# Substitutions in a minibinder against an avian galectin

A phenylalanine near the N-terminus of the target, an avian galectin, lay in the site examined here, which took in strands from both ends of the chain. An 84-residue minibinder was modelled against it.

Target sequence: LGTFEMFNLDWKVGGTMKIKGHISENADRFAINLGCKSSDLALHFNPRFNESVIVCNSLCSDNWQQEQRDKHFSFHKGSTVKIIIEFLGDKFLVKLPDGHEVEFPNRHGYDKISYLNIHGGFKVTSFKVE

Starting binder: MPEVDVYIVIEVKDGRPSVDVLSRKQVEERDLDNSLVIRYTGEKPEDDQDLTISFGGVTVDINVELLEDEIELLLEEEEEEEEE

The predicted pose of the binder on its target:
């Protein structure tokens, strides 16, 4: 299982991001990270199978900020999923396959996302930005 | 070699995408200002699933088997250069 890391992304406010991938049968957790570099993330979206919780946070200069936890957990190990993220300006909206939506504030005022990584038990098969 | 560190560089010119798989050394010599860059680090991929990337109204399909072949070729080239 590898790490999917993307640079020079030009994803601006108003855009939609669509990510499809396969969750490993033995996944413990996975994360979708959006920001400007690995040390500075506007959104860390982290489903954890071992806790049955979705954890979201932001990262500033390698310092994690305040966690947001959502106990609505509908991800299944070994499944293929589509995750949709809207960049709304004041917040991100993450749309899950079952229709549940997770909101997370744009705490640090990003107007563009230029960096992405996805790691853990998630293998990306499709990535689209509009 | 248990791990790879390669760069998939996608550039669109006149609505036509091009895809290159590069080593770190090669990507450092290249002008990436107009390119989407994907870094793959970790164990060599063994899945045969395609990776689909869409941006700027263009869709690129990257075949995992072709990527695996190019990764192995790049690794062999780097070993030869280091042995000089």
């Amino acid at each position: 299982l590898g790490t999917f890391e993307m640079f020079n992304l030009d994803w601006k406010v108003g855009g939609t991001m669509k990510i499809k991938g396969h969750i490993s049968e033995n996944a413990d957790r996975f994360a979708i990270n959006l920001g400007c570099k690995s040390s500075d993330l506007a959104l860390h979206f982290n489903p954890r199978f071992n806790e049955s919780v979705i954890v979201c946070n932001s990262l500033c200069s390698d310092n994690w900020q305040q966690e947001q936890r959502d106990k609505h957990f509908s991800f299944h190990k070994g499944s293929t999923v589509k995750i949709i993220i809207e960049f709304l300006g004041d917040k991100f909206l993450v749309k899950l396959p079952d229709g549940h939506e997770v909101e997370f504030p744009n705490r640090h005022g990003y107007d563009k996302i230029s960096y992405l990584n996805i790691h853990g038990g998630f293998k990306v098969t499709s990535f689209k930005v509009e | 070699m248990p791990e790879v560190d390669v760069y998939i560089v996608i550039e669109v010119k006149d609505g036509r995408p091009s895809v290159d798989v590069l080593s770190r050394k090669q990507v450092e010599e290249r002008d990436l200002d107009n390119s989407l860059v994907i870094r793959y680090t970790g164990e060599k991929p063994e899945d045969d699933q395609d990776l689909t990337i869409s941006f700027g109204g263009v869709t690129v399909d990257i075949n995992v088997e072709l990527l695996e072949d190019e990764i192995e070729l790049l690794l062999e080239e780097e070993e030869e250069e280091e042995e000089e």

All structures were computed, and each effect on binding was a judgment drawn from the predicted interface, with nothing measured.

At the start, binder strand 3 paired through the backbones of Val37, Arg39 and Thr41 with target Phe7, Glu5 and Thr3. On strand 4, Thr52 paired with target Thr125 and Phe127, and Ser54 with target Phe127 and Val129. Binder Ile38 and Leu51 rested against that phenylalanine, target Phe4. Each step modified the best design so far, the incumbent, and was compared with it.

## Step 1: Leu36Ile

Binder Leu36, on strand 3, lay against target Met6. The predicted effect of Leu36Ile on binding was detrimental. Isoleucine still reached Met6, but the salt bridge from binder Asp47 to target Lys123 disappeared. A side chain branching nearer the backbone may have fitted less comfortably.

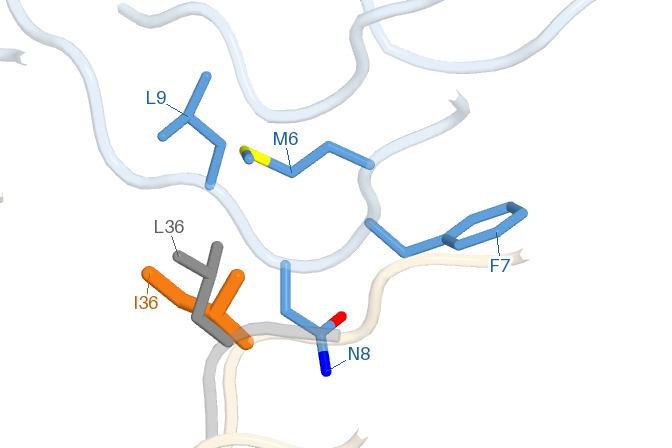
Leu36Ile beside target Met6, Phe7, Asn8 and Leu9, with the old side chain gray, the new one orange and target residues blue. Dashes in these pictures mark polar contacts in a single prediction; a bond that most other predictions lack is treated as absent in the text.

## Step 2: Asp50Trp/Leu51His

On binder strand 4, Asp50 grazed target Thr125, while Leu51 nestled against target Phe4, Val124 and Thr125. Modelled binding with Asp50Trp/Leu51His worsened. Trp50 remained peripheral, and His51 exchanged the leucine's packing for a hydrogen bond to the Val124 backbone. Binder Thr52 lost its pairing with target Thr125, and Ile53 its contact with target Phe127. A polar ring in a nonpolar patch was a plausible cause, though neither substitution was tested alone.

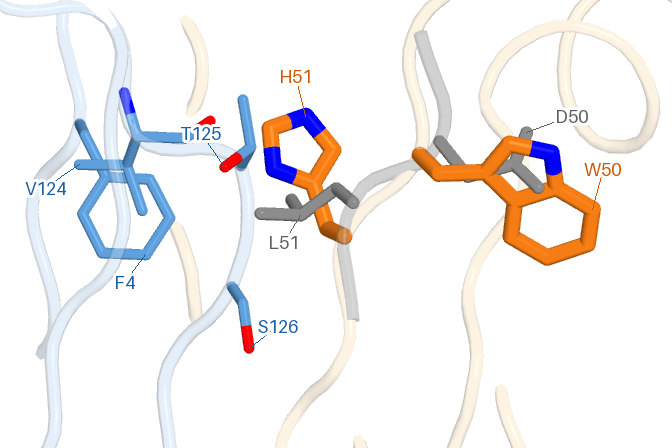
Asp50Trp/Leu51His with target Phe4, Val124, Thr125 and Ser126.

## Step 3: Ser35Ile

Binder Ser35, in a loop, hydrogen-bonded through its backbone to target Asn8. The Ser35Ile variant was predicted to associate about as readily as the incumbent and was not kept. The bond survived, presumably because it needed no particular side chain. Binder Asp47 again parted from target Lys123, suggesting that this salt bridge mattered little.

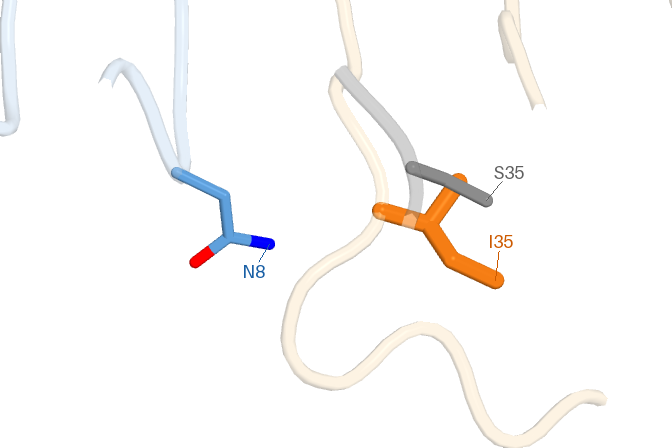
Ser35Ile next to target Asn8.

## Step 4: Leu32Asn/Ile53Asn

Binder Leu32 made a backbone hydrogen bond to target Asn8, and Ile53 leaned on target Phe127. For the Leu32Asn/Ile53Asn variant, the computed strength of binding shrank sharply. The binder could not be placed reliably, so no new contacts could be read. A polar amide at position 53 may have undermined strand 4's packing, but Leu32Asn could also have contributed.

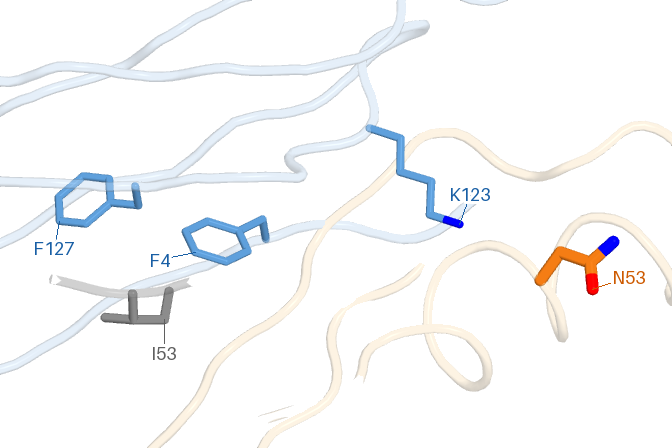
Ile53Asn, with the variant superimposed on the earlier design's pose, near target Phe4, Lys123 and Phe127.

## Step 5: Val37Asp

Binder Val37 both paired with and lay against target Phe7. The effect of Val37Asp on binding was predicted to be unfavorable. Aspartate retained both interactions, so the contacts did not explain the result. A charge beside an aromatic ring, or aspartate's low preference for strands, may have been responsible.

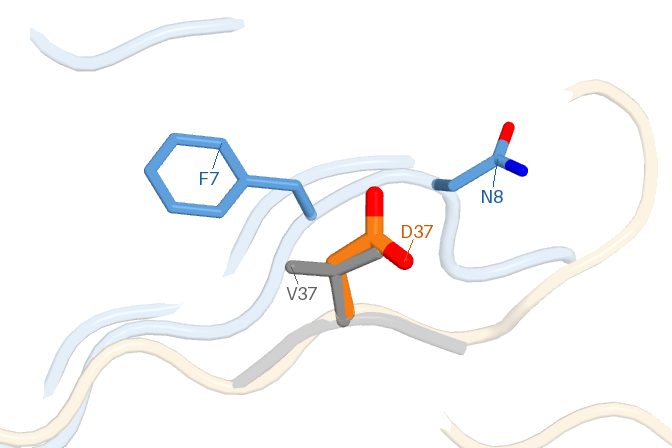
Val37Asp beside target Phe7 and Asn8.

## Step 6: Arg39Met/Thr52Gln

Besides their backbone pairing, binder Arg39 formed a salt bridge with target Glu5 and touched target Phe7, while Thr52 rested on target Ser126. Predicted binding with Arg39Met/Thr52Gln weakened. Gln52 preserved the threonine's contacts. Met39 stayed paired with Glu5 and lay against it, but lost the salt bridge and the Phe7 contact. The missing positive charge seemed the likelier cause, although the substitutions were not separated.

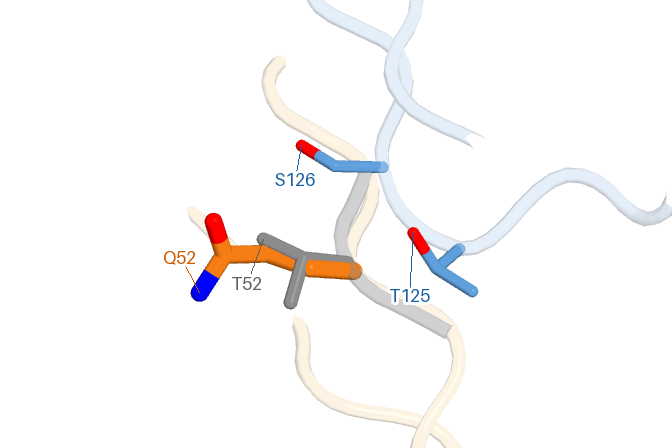
Thr52Gln with target Thr125 and Ser126.

## Step 7: Asp50Ile

Binder Asp50 had only a glancing contact with target Thr125. The Asp50Ile variant was predicted to associate more readily and replaced the starting design as the incumbent. Isoleucine touched Thr125 just as lightly, and binder Asp47 lost its salt bridge to target Lys123, so these contacts offered no explanation. A β-branched residue may have steadied strand 4 better than aspartate did.

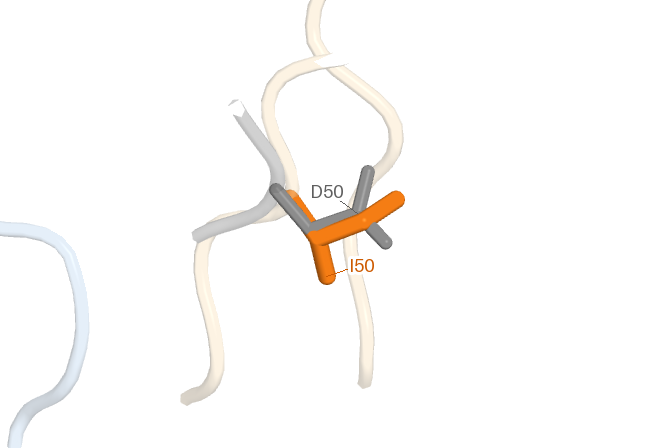
Asp50Ile, with no target residue near enough to draw.

## Step 8: Leu36Ile

In the new incumbent, binder Leu36 touched both Met6 and Leu9 of the target. For the Leu36Ile variant, the modelled strength of binding shrank. Isoleucine kept Met6 but missed Leu9, and binder Gln49 lost a hydrogen bond to target Lys123. The same outcome in two backgrounds suggested that shape mattered here as well as hydrophobicity.

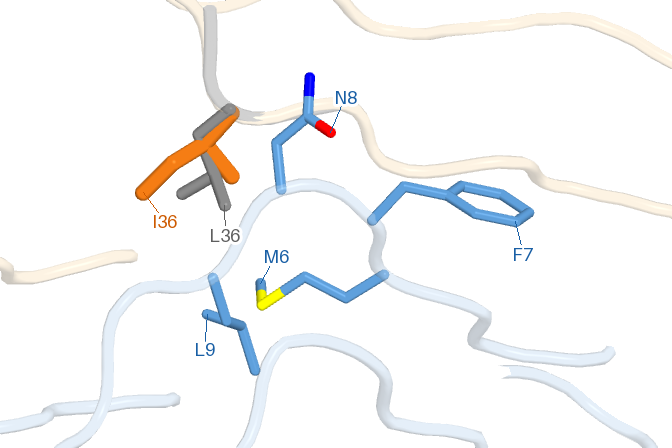
Leu36Ile alongside target Met6, Phe7, Asn8 and Leu9.

## Step 9: Val37His/Leu51Ser

Binder Val37 sat on target Phe7, and Leu51 on target Phe4, Val124 and Thr125. The computed effect of Val37His/Leu51Ser on binding was severely detrimental. His37 kept the valine's contacts, but Ser51 left Phe4 and only brushed Val124 and Thr125. Other losses included the salt bridge from binder Arg39 to target Glu5. As in step 2, removing nonpolar bulk at position 51 probably hurt, though His37 may have shared the blame.

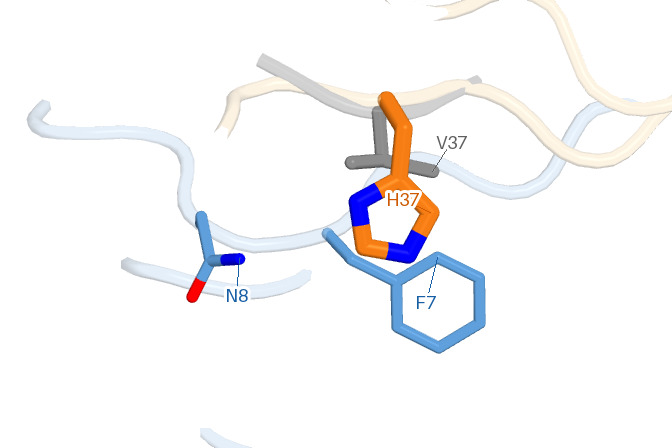
Val37His near target Phe7 and Asn8.

## Step 10: Thr41Asp

Binder Thr41 paired with the backbone of target Thr3. Binding with Thr41Asp was predicted to worsen. The pairing persisted, leaving no lost contact to account for the decline. As at position 37, aspartate may have suited the strand poorly.

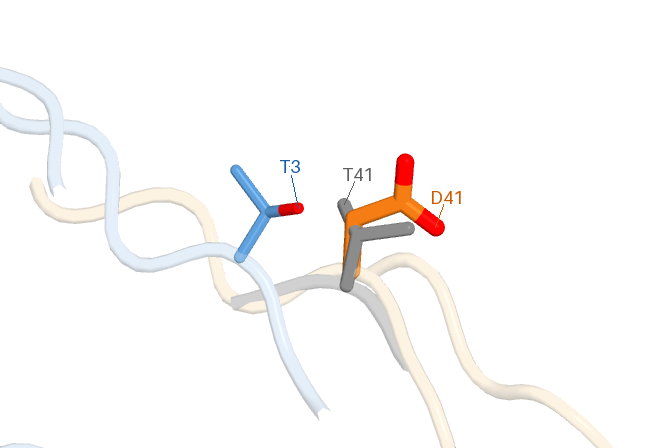
Thr41Asp beside target Thr3.

## Step 11: Glu82Asp

Binder Glu82, in helix 2, had no lasting contact with the target. The Glu82Asp variant was expected to associate about as readily as the incumbent, which stayed. Asp82 was equally uninvolved, probably explaining the tolerance. Binder Thr41 gained a hydrogen bond to the backbone of target Thr3 without evident benefit.

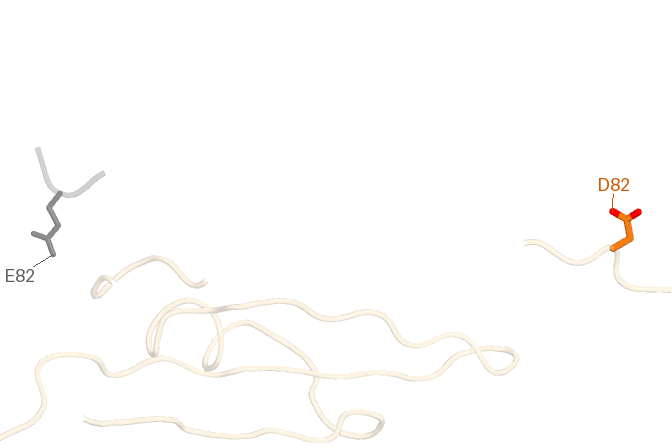
Glu82Asp, with the old binder superimposed on the new pose and no target residue close enough to show.

## Step 12: Ile10Val/Gln49Ile

Binder Ile10, on strand 1, made no consistent target contact, while Gln49, on strand 4, hydrogen-bonded to target Lys123. For the Ile10Val/Gln49Ile variant, the predicted strength of binding grew, and it became the incumbent.

Val10 stayed out of the interface. Ile49 gave up the hydrogen bond and settled against target Phe4, which binder Tyr40 now reached too. Binder Ile50 took up the backbone pairing with target Thr125 and Phe127 originally held by Thr52, indicating that strand 4 lay two residues along from its starting register. Binder Leu51 left target Val124 and Thr125, and Leu36 left target Met6. Better burial of Phe4 in this register may have outweighed those losses, but a contribution from Ile10Val could not be excluded.

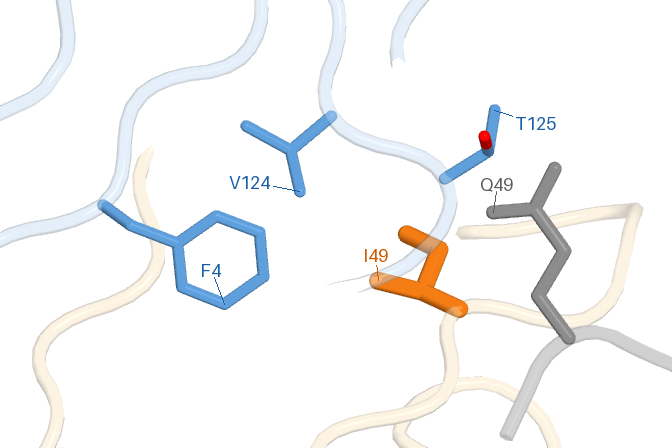
Gln49Ile, with the old binder overlaid on the new pose, near target Phe4, Val124 and Thr125.

## Step 13: Asp33Ser/Glu84Asn

Binder Asp33 skimmed target Asn8 from a loop, and the terminal Glu84 had no regular partner on the target. The modelled effect of Asp33Ser/Glu84Asn on binding was roughly neutral, and neither substitution was retained. Contacts were unchanged, suggesting that these peripheral charges contributed little.

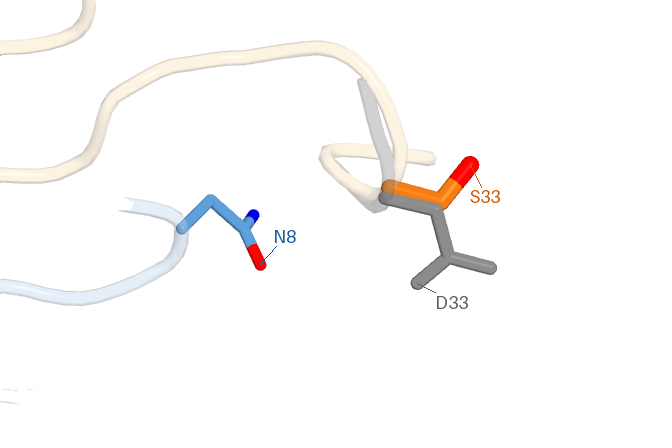
Asp33Ser near target Asn8.

## Step 14: Glu43Ala/Leu51Ile

Binder Glu43 lightly touched target Leu1, and Leu51 now lay against target Phe4 and Phe127. Computed binding with Glu43Ala/Leu51Ile worsened. Ala43 lost its contact, while Ile51 kept both rings. Among other shifts, binder Val64 left target Phe4 and Leu32 lost its bond to target Asn8, while Asp47 regained target Lys123. Different branching at position 51 may have disturbed neighboring packing, but the mixed changes singled out neither substitution.

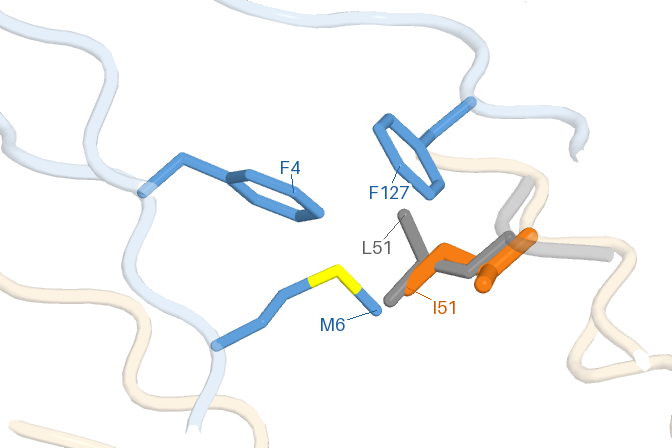
Leu51Ile among target Phe4, Met6 and Phe127.

## Step 15: Arg39Glu/Tyr40Phe

Binder Arg39 lay along target Glu5 and formed a salt bridge with it, while Tyr40 touched target Phe4. The Arg39Glu/Tyr40Phe variant was predicted to associate far less readily than the incumbent. Phe40 kept the aromatic contact, but binder Ile49 and Val64 withdrew from Phe4. Glu39 remained backbone-paired with Glu5, placing like charges close together. Repulsion would fit a steeper decline than that seen with neutral methionine in step 6, although both steps included a second substitution.

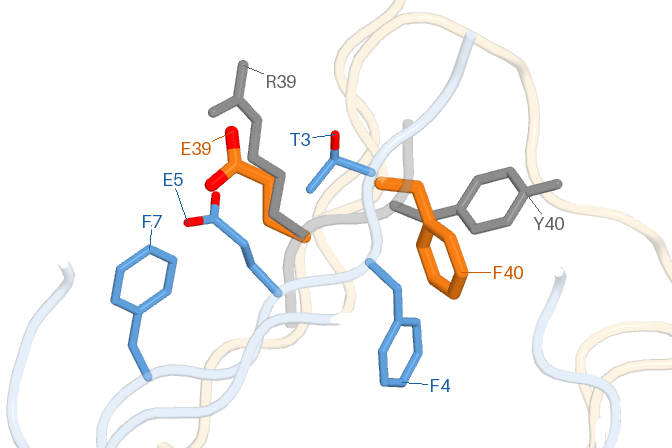
Arg39Glu/Tyr40Phe with target Thr3, Phe4, Glu5 and Phe7.

## Step 16: Tyr7Phe

Binder Tyr7, on strand 1, made no sustained contact with the target. For the Tyr7Phe variant, the predicted strength of binding persisted at about the same level, and the incumbent stood. The new phenylalanine also stayed out of the interface, so the hydroxyl appeared dispensable.

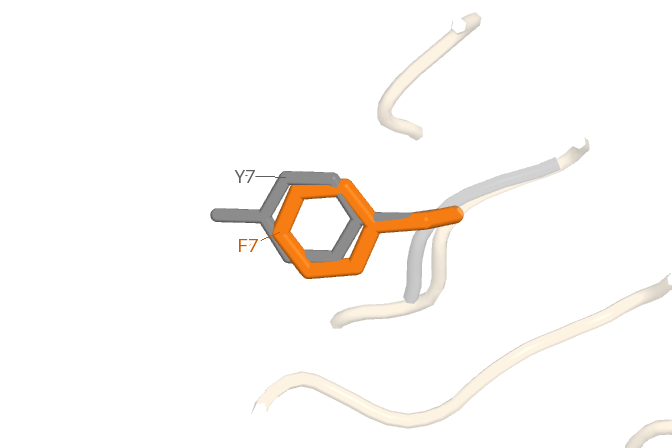
Binder Tyr7Phe, with no target residue within drawing range.

## Step 17: Val4Ile/Thr41Ala

Binder Val4 had no stable target contact, and Thr41 paired with target Thr3. The predicted effect of Val4Ile/Thr41Ala on binding was about neutral, and the pair was not adopted. Ile4 remained uninvolved and Ala41 kept the pairing, suggesting that step 10 reflected the arrival of aspartate more than the loss of threonine. Binder Tyr40, Ile49 and Val64 all lost contact with target Phe4, and the contacts did not explain why this cost so little.

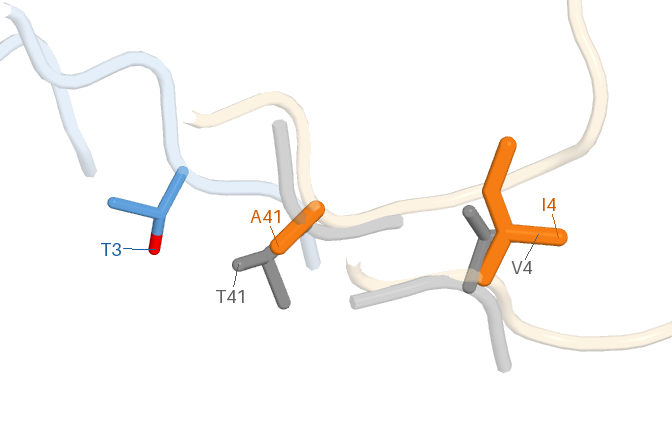
Val4Ile/Thr41Ala with target Thr3.

## The design carrying Ile10Val/Gln49Ile/Asp50Ile

The best design combined the substitutions of steps 7 and 12. It was predicted to bind far better than the start, and its interface was modelled with confidence.

Final binder: MPEVDVYIVVEVKDGRPSVDVLSRKQVEERDLDNSLVIRYTGEKPEDDIILTISFGGVTVDINVELLEDEIELLLEEEEEEEEE

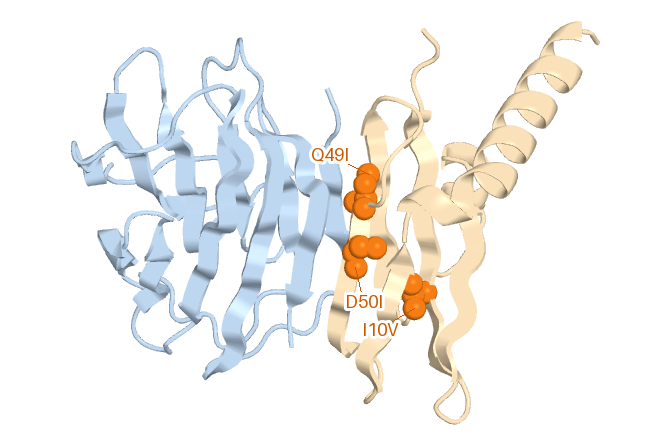
The whole final complex, with the target pale blue, the binder pale orange and the Ile10Val/Gln49Ile/Asp50Ile side chains as orange spheres.

## What the predictions favored

The predictions favored backbone pairing along both target strands. Binder positions 37, 39 and 41 paired with target Phe7, Glu5 and Thr3, while positions 50, 52 and 54 ran along target Thr125, Phe127 and Val129. Aspartate was the residue to avoid here: it fared worse than valine at 37, threonine at 41 and isoleucine at 50, each in an isolated comparison.

The favored side chains were largely nonpolar. Binder Ile38, Tyr40, Ile49, Leu51 and Val64 surrounded target Phe4, though not all those contacts seemed essential. Binder Ile53 covered target Met6, Phe127 and Val129. Leucine was preferred to isoleucine at 36, and possibly at 51. Every variant with a polar residue at 51 or 53 fared worse, always alongside another substitution.

The charge that appeared worth keeping was binder Arg39 opposite target Glu5, where the predictions argued against an acidic replacement. The salt bridge from binder Asp47 to target Lys123 seemed expendable, and the substitutions tried at binder positions 4, 7, 33, 35, 82 and 84 made little predicted difference.